# Designing a minibinder against a cyanobacterial DUF4926 protein

The surface our binder covers, on a DUF4926 domain-containing protein from Cyanobacteriota, is built from strands and neighbouring loops. It mixes aromatic rings and small nonpolar side chains with charged groups.

Target sequence: MIEPQLFDVIELLVDLPEFNLSLGARGAIVDCYSDGNYEIEFSDRDGETIALCTLSSNQFVVVWQAQTKRWLLVSEQLATVVDRLSEEEQKQVLNFALSLCQK

Starting binder, 80 residues: MKKRFRGQKALLEAIFSSGSPEAREAVKKLLRDSDDEEAEEIIRKSMDEDDADMVIGIIKGLSEEERKEMLKAVEKLEEQ

A model of the two together, with the target as the first chain:
């Protein structure tokens, strides 16, 4: 449902060792390509670009939306990621969540 | 430069929007004067360490013209 858009802030879901970036690193979308890939800028505390990476949407989660200028709730972030999964993968996520409930 | 600034603008806006009123005033103060040590101290005391480091680092890396544009952006956020 919610598609990543230009200038959304994202967090990595994978390590990118060739750029010295770890899971959870924050960046901003600076370009959206027609093939469904995104250009993400990661910055250090000196204002220098650490990396400018081309990523697919399954490698990150949007945490702040530029259009609405708001942080997404964890539940909204989860829904965004799940919307990109197959039905079979969605069932696996549901089963895991139910197991955490200790039925 | 434009991509870098616009990406850093998004990051700073995200952190600014979650800040306390005290933190937001200190960020605006530092945008007006990047050497304002009092503003830096307030930011570090009123924000998570990682957020404070990012905000201060972005601001100190901006030109005076970029800081003015960033200040206008965060002031616009508060009007909404």
């Amino acid at each position: 449902m919610i598609e990543p858009q230009l200038f959304d802030v994202i967090e990595l879901l994978v390590d990118l060792p060739e750029f010295n970036l770890s899971l959870g690193a924050r960046g901003a979308i600076v370009d959206c390509y027609s093939d469904g890939n995104y250009e993400i800028e990661f910055s250090d505390r000196d204002g220098e670009t650490i990396a400018l990476c081309t990523l697919s949407s399954n490698q990150f989660v949007v945490v702040w939306q530029a259009q609405t200028k708001r942080w997404l709730l964890v539940s909204e972030q989860l829904a965004t990621v799940v919307d990109r999964l197959s039905e079979e993968e969605q069932k696996q996520v549901l089963n895991f969540a139910l197991s955490l409930c200790q039925k | 430069m434009k991509k870098r600034f616009r990406g850093q603008k998004a990051l700073l806006e995200a952190i600014f929007s979650s800040g306390s009123p005290e933190a937001r005033e200190a960020v605006k103060k530092l945008l007006r004067d990047s050497d304002d040590e009092e503003a830096e101290e307030i930011i570090r005391k009123s924000m998570d360490e990682d957020d404070a480091d990012m905000v201060i680092g972005i601001i100190k890396g901006l030109s005076e013209e970029e800081r003015k544009e960033m200040l206008k952006a965060v002031e616009k956020l508060e009007e909404q």

The target's strands present Phe7, Val9, Ala28, Val30, Trp64 and Trp71 along with Arg26, Glu41 and Lys69, while a loop supplies Arg45. The binder meets them mainly through helix 1, with help from the preceding loop and helices 4 and 5.

All structures and outcomes here are computed from models of the interface, not measured. Each round mutates the binder and compares it with the running best, initially the starting design.

## Round 1: Asn4, Gln7, Trp14, Gln57

What happens with asparagine in place of Arg4, glutamine in place of both Gly7 and Gly57, and tryptophan in place of Ala14?

Result: A large predicted loss. Binder Ala14 nestles against target Trp64 and Trp71, and both glycines skim the target, so crowding is plausible. The variant cannot be placed reliably, however, and no single mutation can be blamed.

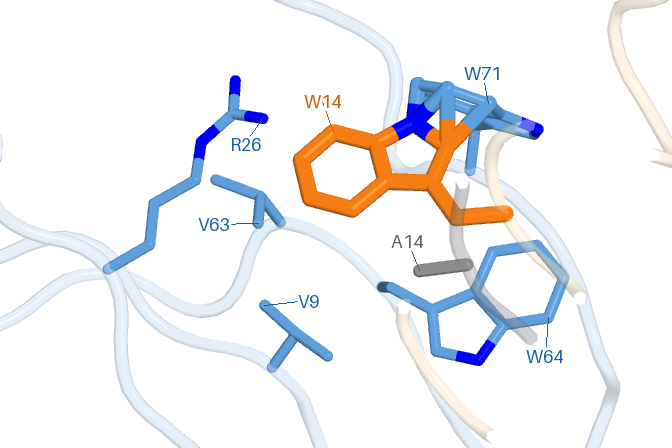
Tryptophan (orange) in place of Ala14 (gray), with target Val9, Trp64 and Trp71 in blue. Each close-up shows one of several predicted models, with close polar atoms joined by dashes; a bond that most other predictions lack is treated as absent in the text.

## Round 2: Gly4, Trp6, Phe13, Tyr53

How about glycine in place of Arg4, tryptophan in place of Arg6, phenylalanine in place of Glu13 and tyrosine in place of Asp53?

Result: The set is predicted to weaken binding greatly. Its position on the target is uncertain, but neutral rings cannot reproduce the salt bridges from binder Glu13 and Asp53 to target Lys69 and Arg45, respectively.

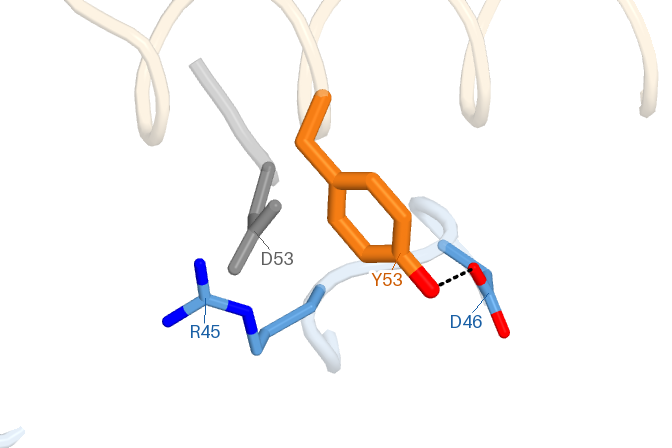
Tyrosine in place of Asp53, with target Arg45 and Asp46.

## Round 3: Leu14

What does leucine in place of Ala14 do alone?

Result: It is predicted to be damaging, and the model settles on no trustworthy arrangement. Alanine touches both target tryptophans while its backbone hydrogen-bonds to Trp71. Since leucine is also nonpolar, size is the likely problem.

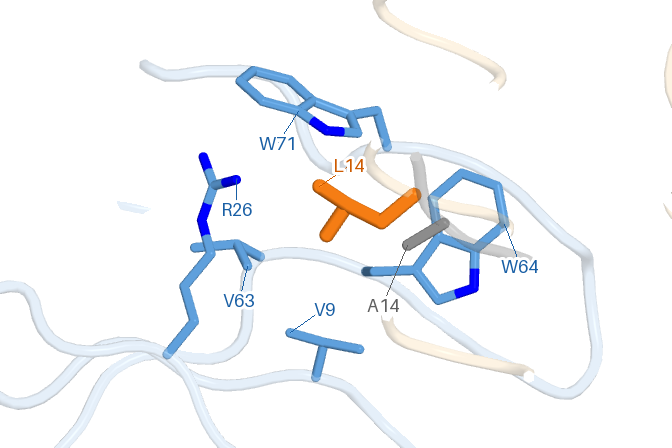
Leucine in place of Ala14, with target Val9, Trp64 and Trp71.

## Round 4: Lys7, Asn8, Asn10, Leu17

How does helix 1 take lysine in place of Gly7, asparagine in place of both Gln8 and Ala10, and leucine in place of Ser17?

Result: The modelled interaction gets weaker. Binder Lys7 gains a salt bridge to target Glu41, and Asn10 touches target Phe7 and Ala66. But Gln8's hydrogen bonds to target Ser43 and Gly47 disappear, as does Ser17's to target Trp64, perhaps outweighing the additions.

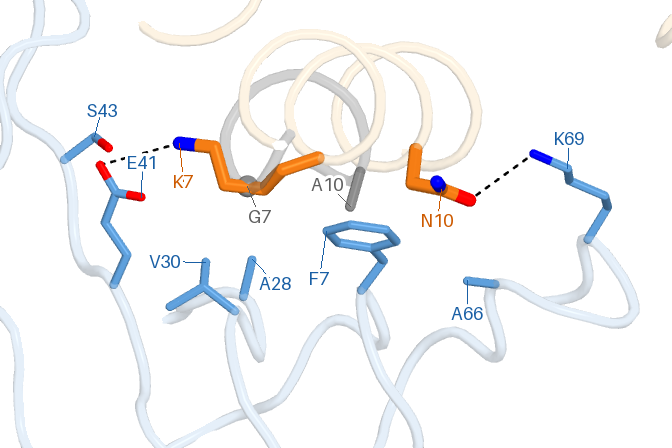
Lysine in place of Gly7 and asparagine in place of Ala10, with target Phe7, Glu41 and Ala66.

## Round 5: Tyr3, Lys4, Tyr17, Ile77

What follows from tyrosine in place of both Lys3 and Ser17, lysine in place of Arg4 and isoleucine in place of Leu77?

Result: A predicted loss, with a placement too uncertain to read new contacts. One possible cost is the charge of binder Lys3, which pairs with target Asp31 and Glu39.

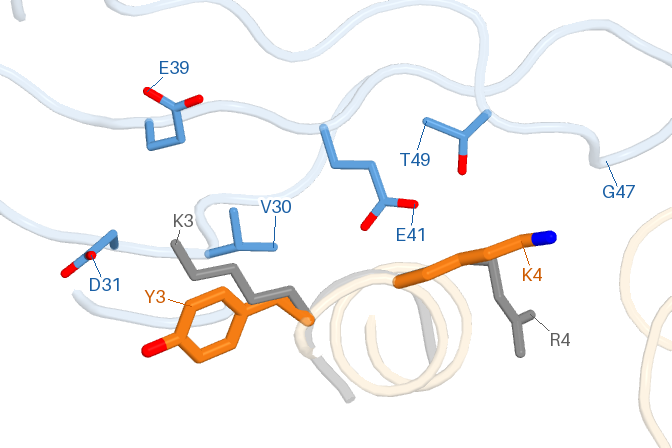
Tyrosine in place of Lys3 and lysine in place of Arg4, with target Asp31, Glu39 and Glu41.

## Round 6: Arg3, Val6, Gln13, Thr51

And arginine in place of Lys3, valine in place of Arg6, glutamine in place of Glu13 and threonine in place of Asp51?

Result: These are expected to reduce affinity. Binder Val6 and Gln13 keep contact with target Phe7 and Trp64, respectively, but salt bridges to target Asp31, Glu39, Lys69 and Arg26 vanish, suggesting a cost in charge pairing.

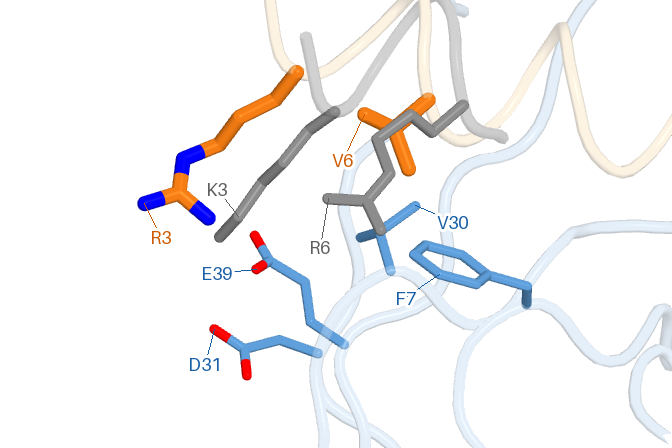
Arginine in place of Lys3 and valine in place of Arg6, with target Phe7, Asp31 and Glu39.

## Round 7: Asn11

What would you expect from asparagine in place of Leu11?

Result: It is predicted to weaken binding. Leucine rests on target Val9 and Gly27, whereas asparagine only grazes them. A polar amide probably suits this nonpolar patch poorly.

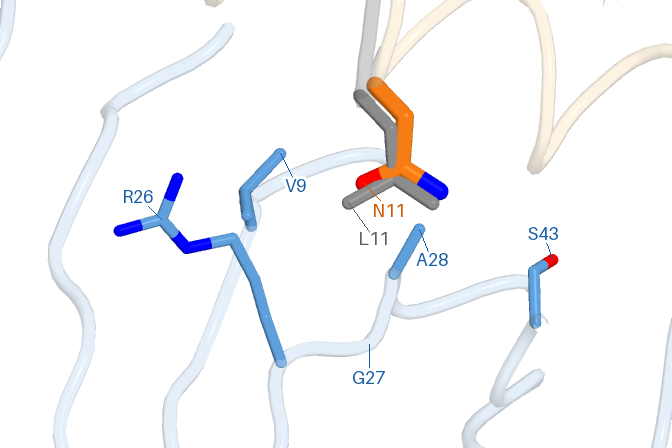
Asparagine in place of Leu11, with target Val9, Gly27 and Ala28.

## Round 8: Lys7, Phe13, Asp14

What about lysine in place of Gly7, phenylalanine in place of Glu13 and aspartate in place of Ala14?

Result: The modelled interaction gets much weaker, and no dependable complex emerges. Possible causes include crowding at binder position 7, losing the bridge to target Lys69, and pressing a charge against the target's tryptophans.

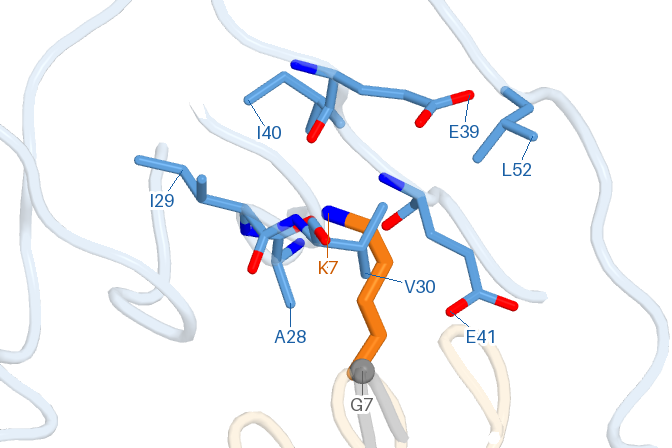
Lysine in place of Gly7, overlaid on the earlier design's pose, with target Ala28, Val30 and Glu41.

## Round 9: Asp17

How does aspartate in place of Ser17 fare?

Result: It is predicted to be tolerated, with no clear change. Aspartate preserves serine's hydrogen bond to target Trp64 and adds contact with Trp71. The starting design remains the running best.

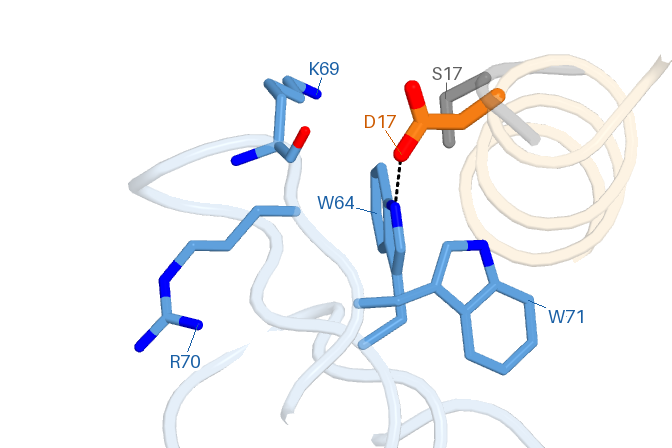
Aspartate in place of Ser17, with target Trp64 and Trp71.

## Round 10: Pro10

What does proline in place of Ala10 do in helix 1?

Result: A predicted gain, and Pro10 joins the running best. Its ring keeps alanine's contact with target Phe7 and also reaches Ala28. The backbone of binder Gly7 gains a hydrogen bond to target Glu41, although binder Lys3 loses its salt bridges. Proline often disrupts helices but is easier to accommodate near their beginning, and here its compact ring may improve the fit.

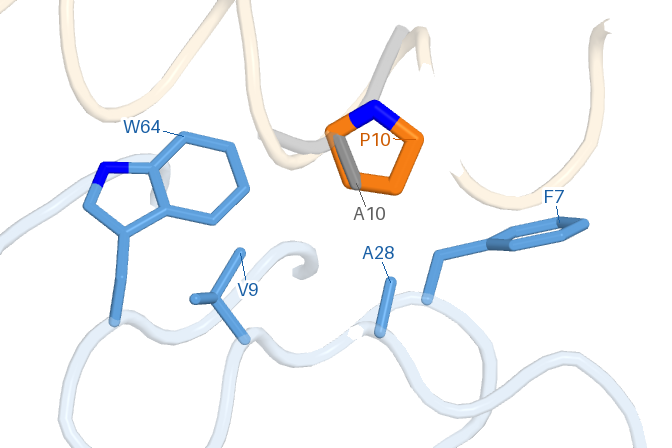
Proline in place of Ala10, with target Phe7 and Ala28.

## Round 11: Lys8, Met11, Glu50, Thr55

What happens with lysine in place of Gln8, methionine in place of Leu11, glutamate in place of Asp50 and threonine in place of Val55?

Result: Together they are expected to enhance affinity, and all are carried forward. Binder position 8 trades a hydrogen bond to target Gly47 for one to Thr49 and a salt bridge with Glu41. Where leucine touches only target Val9, flexible methionine also spreads over Arg26, Gly27 and Ala28.

These additions may outweigh the salt bridges lost from binder positions 50 and 51 to target Arg45 and Arg26, though no mutation is tested alone. Binder position 55 makes no lasting contact either way.

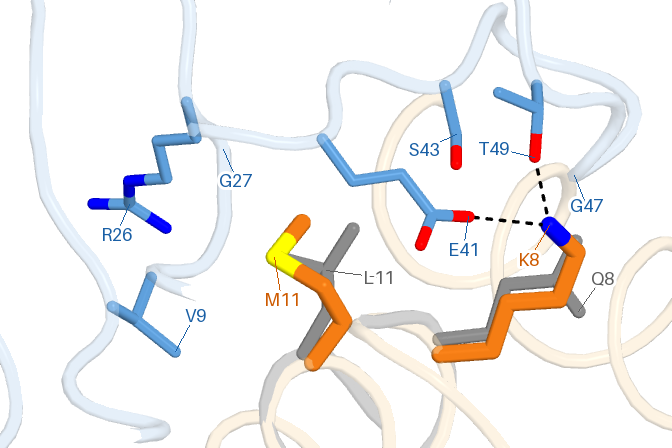
Methionine in place of Leu11 and lysine in place of Gln8, with target Val9, Gly27, Glu41 and Thr49.

## Round 12: Arg8, Asp13, Asp50, Gly53

How about arginine in place of Lys8, aspartate in place of both Glu13 and Glu50, and glycine in place of Asp53?

Result: The combination is predicted to be damaging. Binder Arg8 lacks the salt bridge to target Glu41, the shorter Asp13 lacks that to target Lys69, and Gly53 gives up that to target Arg45. Binder Asp50 pairs with Arg45 again, apparently without compensating.

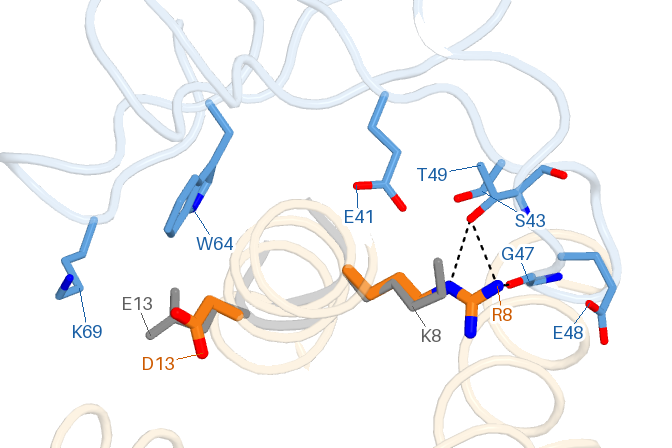
Arginine in place of Lys8 and aspartate in place of Glu13, with target Glu41, Thr49 and Lys69.

## Round 13: Leu5, Ala17, Ala18

What follows from leucine in place of Phe5 and alanine in place of both Ser17 and Ser18?

Result: The trio is predicted to strengthen binding and enters the running best. Binder Ala17 exchanges a hydrogen bond for nonpolar contact with target Trp64, Ala18 still meets target Trp71, and position 5 remains without a steady partner. Elsewhere, binder Leu77 reaches target Trp64, and binder Gln80 hydrogen-bonds to the backbone of target Lys69. Alanine may suit both the helix and the aromatic surface, but the credit cannot be divided.

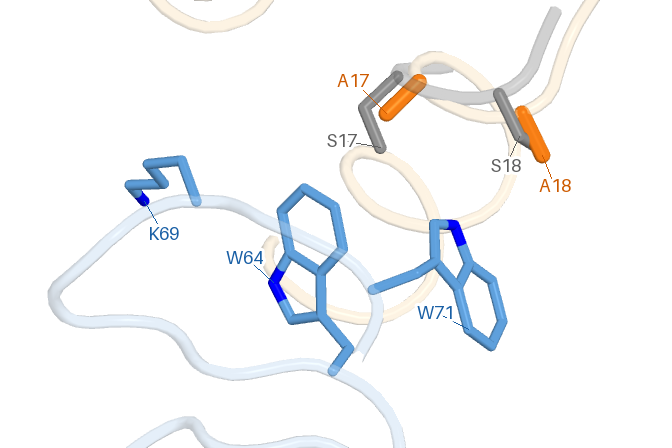
Alanine in place of Ser17 and Ser18, with target Trp64, Lys69 and Trp71.

## Round 14: Tyr7, Ser57, Arg77

And tyrosine in place of Gly7, serine in place of Gly57 and arginine in place of Leu77?

Result: A large predicted loss, leaving the binder's placement unresolved. Binder Gly7 lies close enough to bond to target Glu41 through its backbone, so a ring may not fit. Arginine also puts positive charge where leucine touches target Trp64 and the positive Lys69.

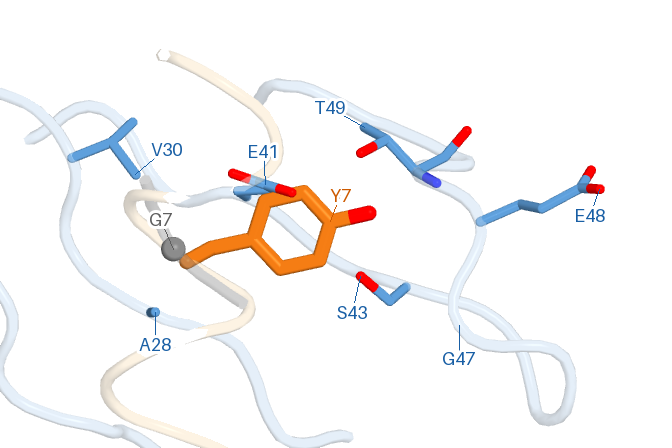
Tyrosine in place of Gly7, overlaid on the earlier design's pose, with target Ala28, Val30 and Glu41.

## Round 15: Ala79

What does alanine in place of Glu79 do in helix 5?

Result: Predicted binding is essentially unchanged, and the mutation is not kept. Neither side chain consistently engages the target.

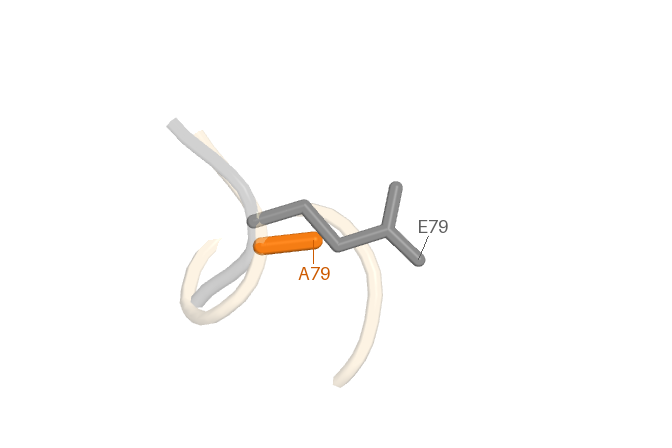
Alanine in place of Glu79, with no target residue near enough to draw.

## Round 16: Val56

How does valine in place of Ile56 fare in helix 4?

Result: It is predicted to be neutral, so Ile56 stays. Neither residue holds a target contact, and the touch on target Arg45 merely shifts from binder Glu50 to Glu49.

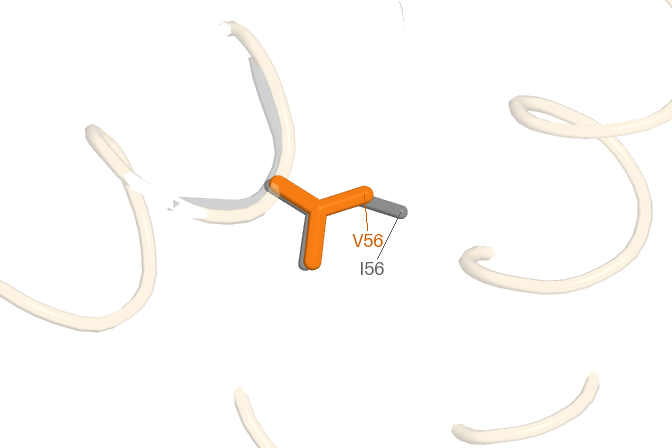
Valine in place of Ile56, with no target residue close enough to show.

## Round 17: Tyr7, Tyr18, Thr50, Tyr53

What would you expect from tyrosine in place of each of Gly7, Ala18 and Asp53, plus threonine in place of Glu50?

Result: They are expected to reduce affinity sharply. Binder Tyr7 meets target Val30 and Glu41, Tyr18 meets target Trp71, and Tyr53 meets target Arg45. Yet the backbone hydrogen bond to Glu41 and Asp53's salt bridge are gone, and binder Thr50 lets go of Arg45. Bulk seems a poor substitute for those polar pairings.

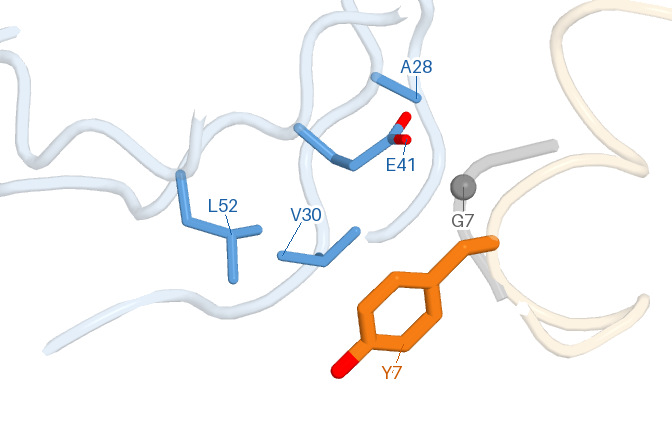
Tyrosine in place of Gly7, with target Ala28, Val30 and Glu41.

## Round 18: Asp17, Ser18, Gly52, Val77

What about aspartate in place of Ala17, serine in place of Ala18, glycine in place of Ala52 and valine in place of Leu77?

Result: The modelled interaction stays about level, and the running best stands. Binder Asp17 hydrogen-bonds to target Trp64 and, like Ser18, touches target Trp71. Binder Val77 keeps target Lys69 but loses Trp64, while position 52 has no regular partner. Gains and losses may cancel.

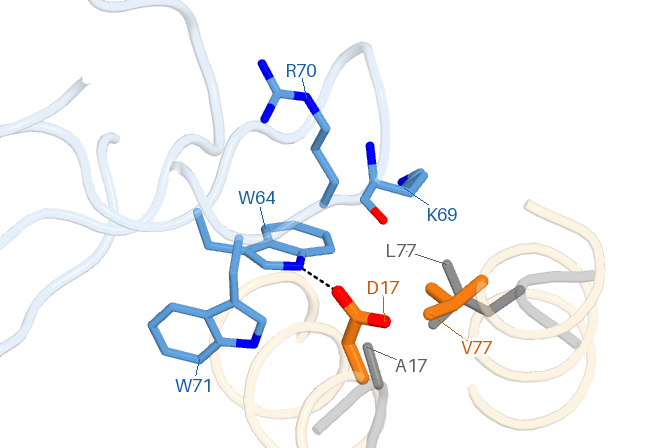
Aspartate in place of Ala17 and valine in place of Leu77, with target Trp64, Lys69 and Trp71.

## What does this target want?

The overall best design comes from round 13 and represents a large predicted gain over the start, with a confidently modelled interface. It carries Leu5, Lys8, Pro10, Met11, Ala17, Ala18, Glu50 and Thr55.

Final binder: MKKRLRGKKPMLEAIFAAGSPEAREAVKKLLRDSDDEEAEEIIRKSMDEEDADMTIGIIKGLSEEERKEMLKAVEKLEEQ

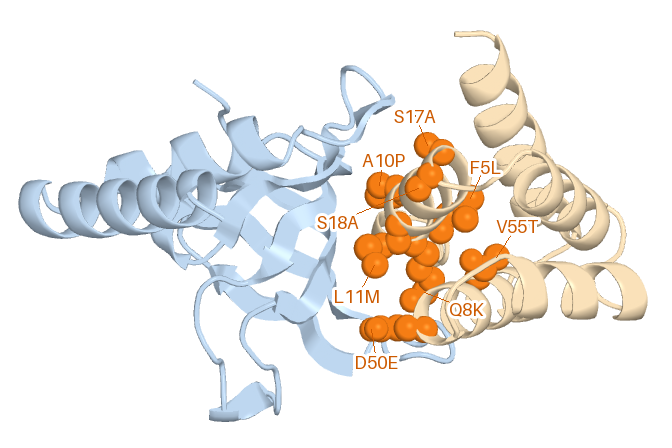
The final complex, with the target pale blue, the binder pale orange and side chains that differ from the start as orange spheres.

The predictions favor a close-fitting helix 1, with proline at binder position 10 against target Phe7, a sizeable nonpolar side chain at 11 over target Val9 and Gly27, and alanine at 14 against the target's tryptophans. Single mutations support each of these. Combined mutations suggest glycine at binder position 7 and small residues at 17 and 18, with aspartate tolerated at 17.

Around that core, again judging from combined mutations, the models favor complementary charges: binder Lys8 for target Glu41, binder Glu13 for target Lys69, and helix 4 acids such as Asp53 for target Arg45. Binder Leu77 adds nonpolar contact with target Trp64 and Lys69. The predictions argue against bulk at binder positions 7 and 14, a short polar residue at 11, and stripping away several salt bridges at once.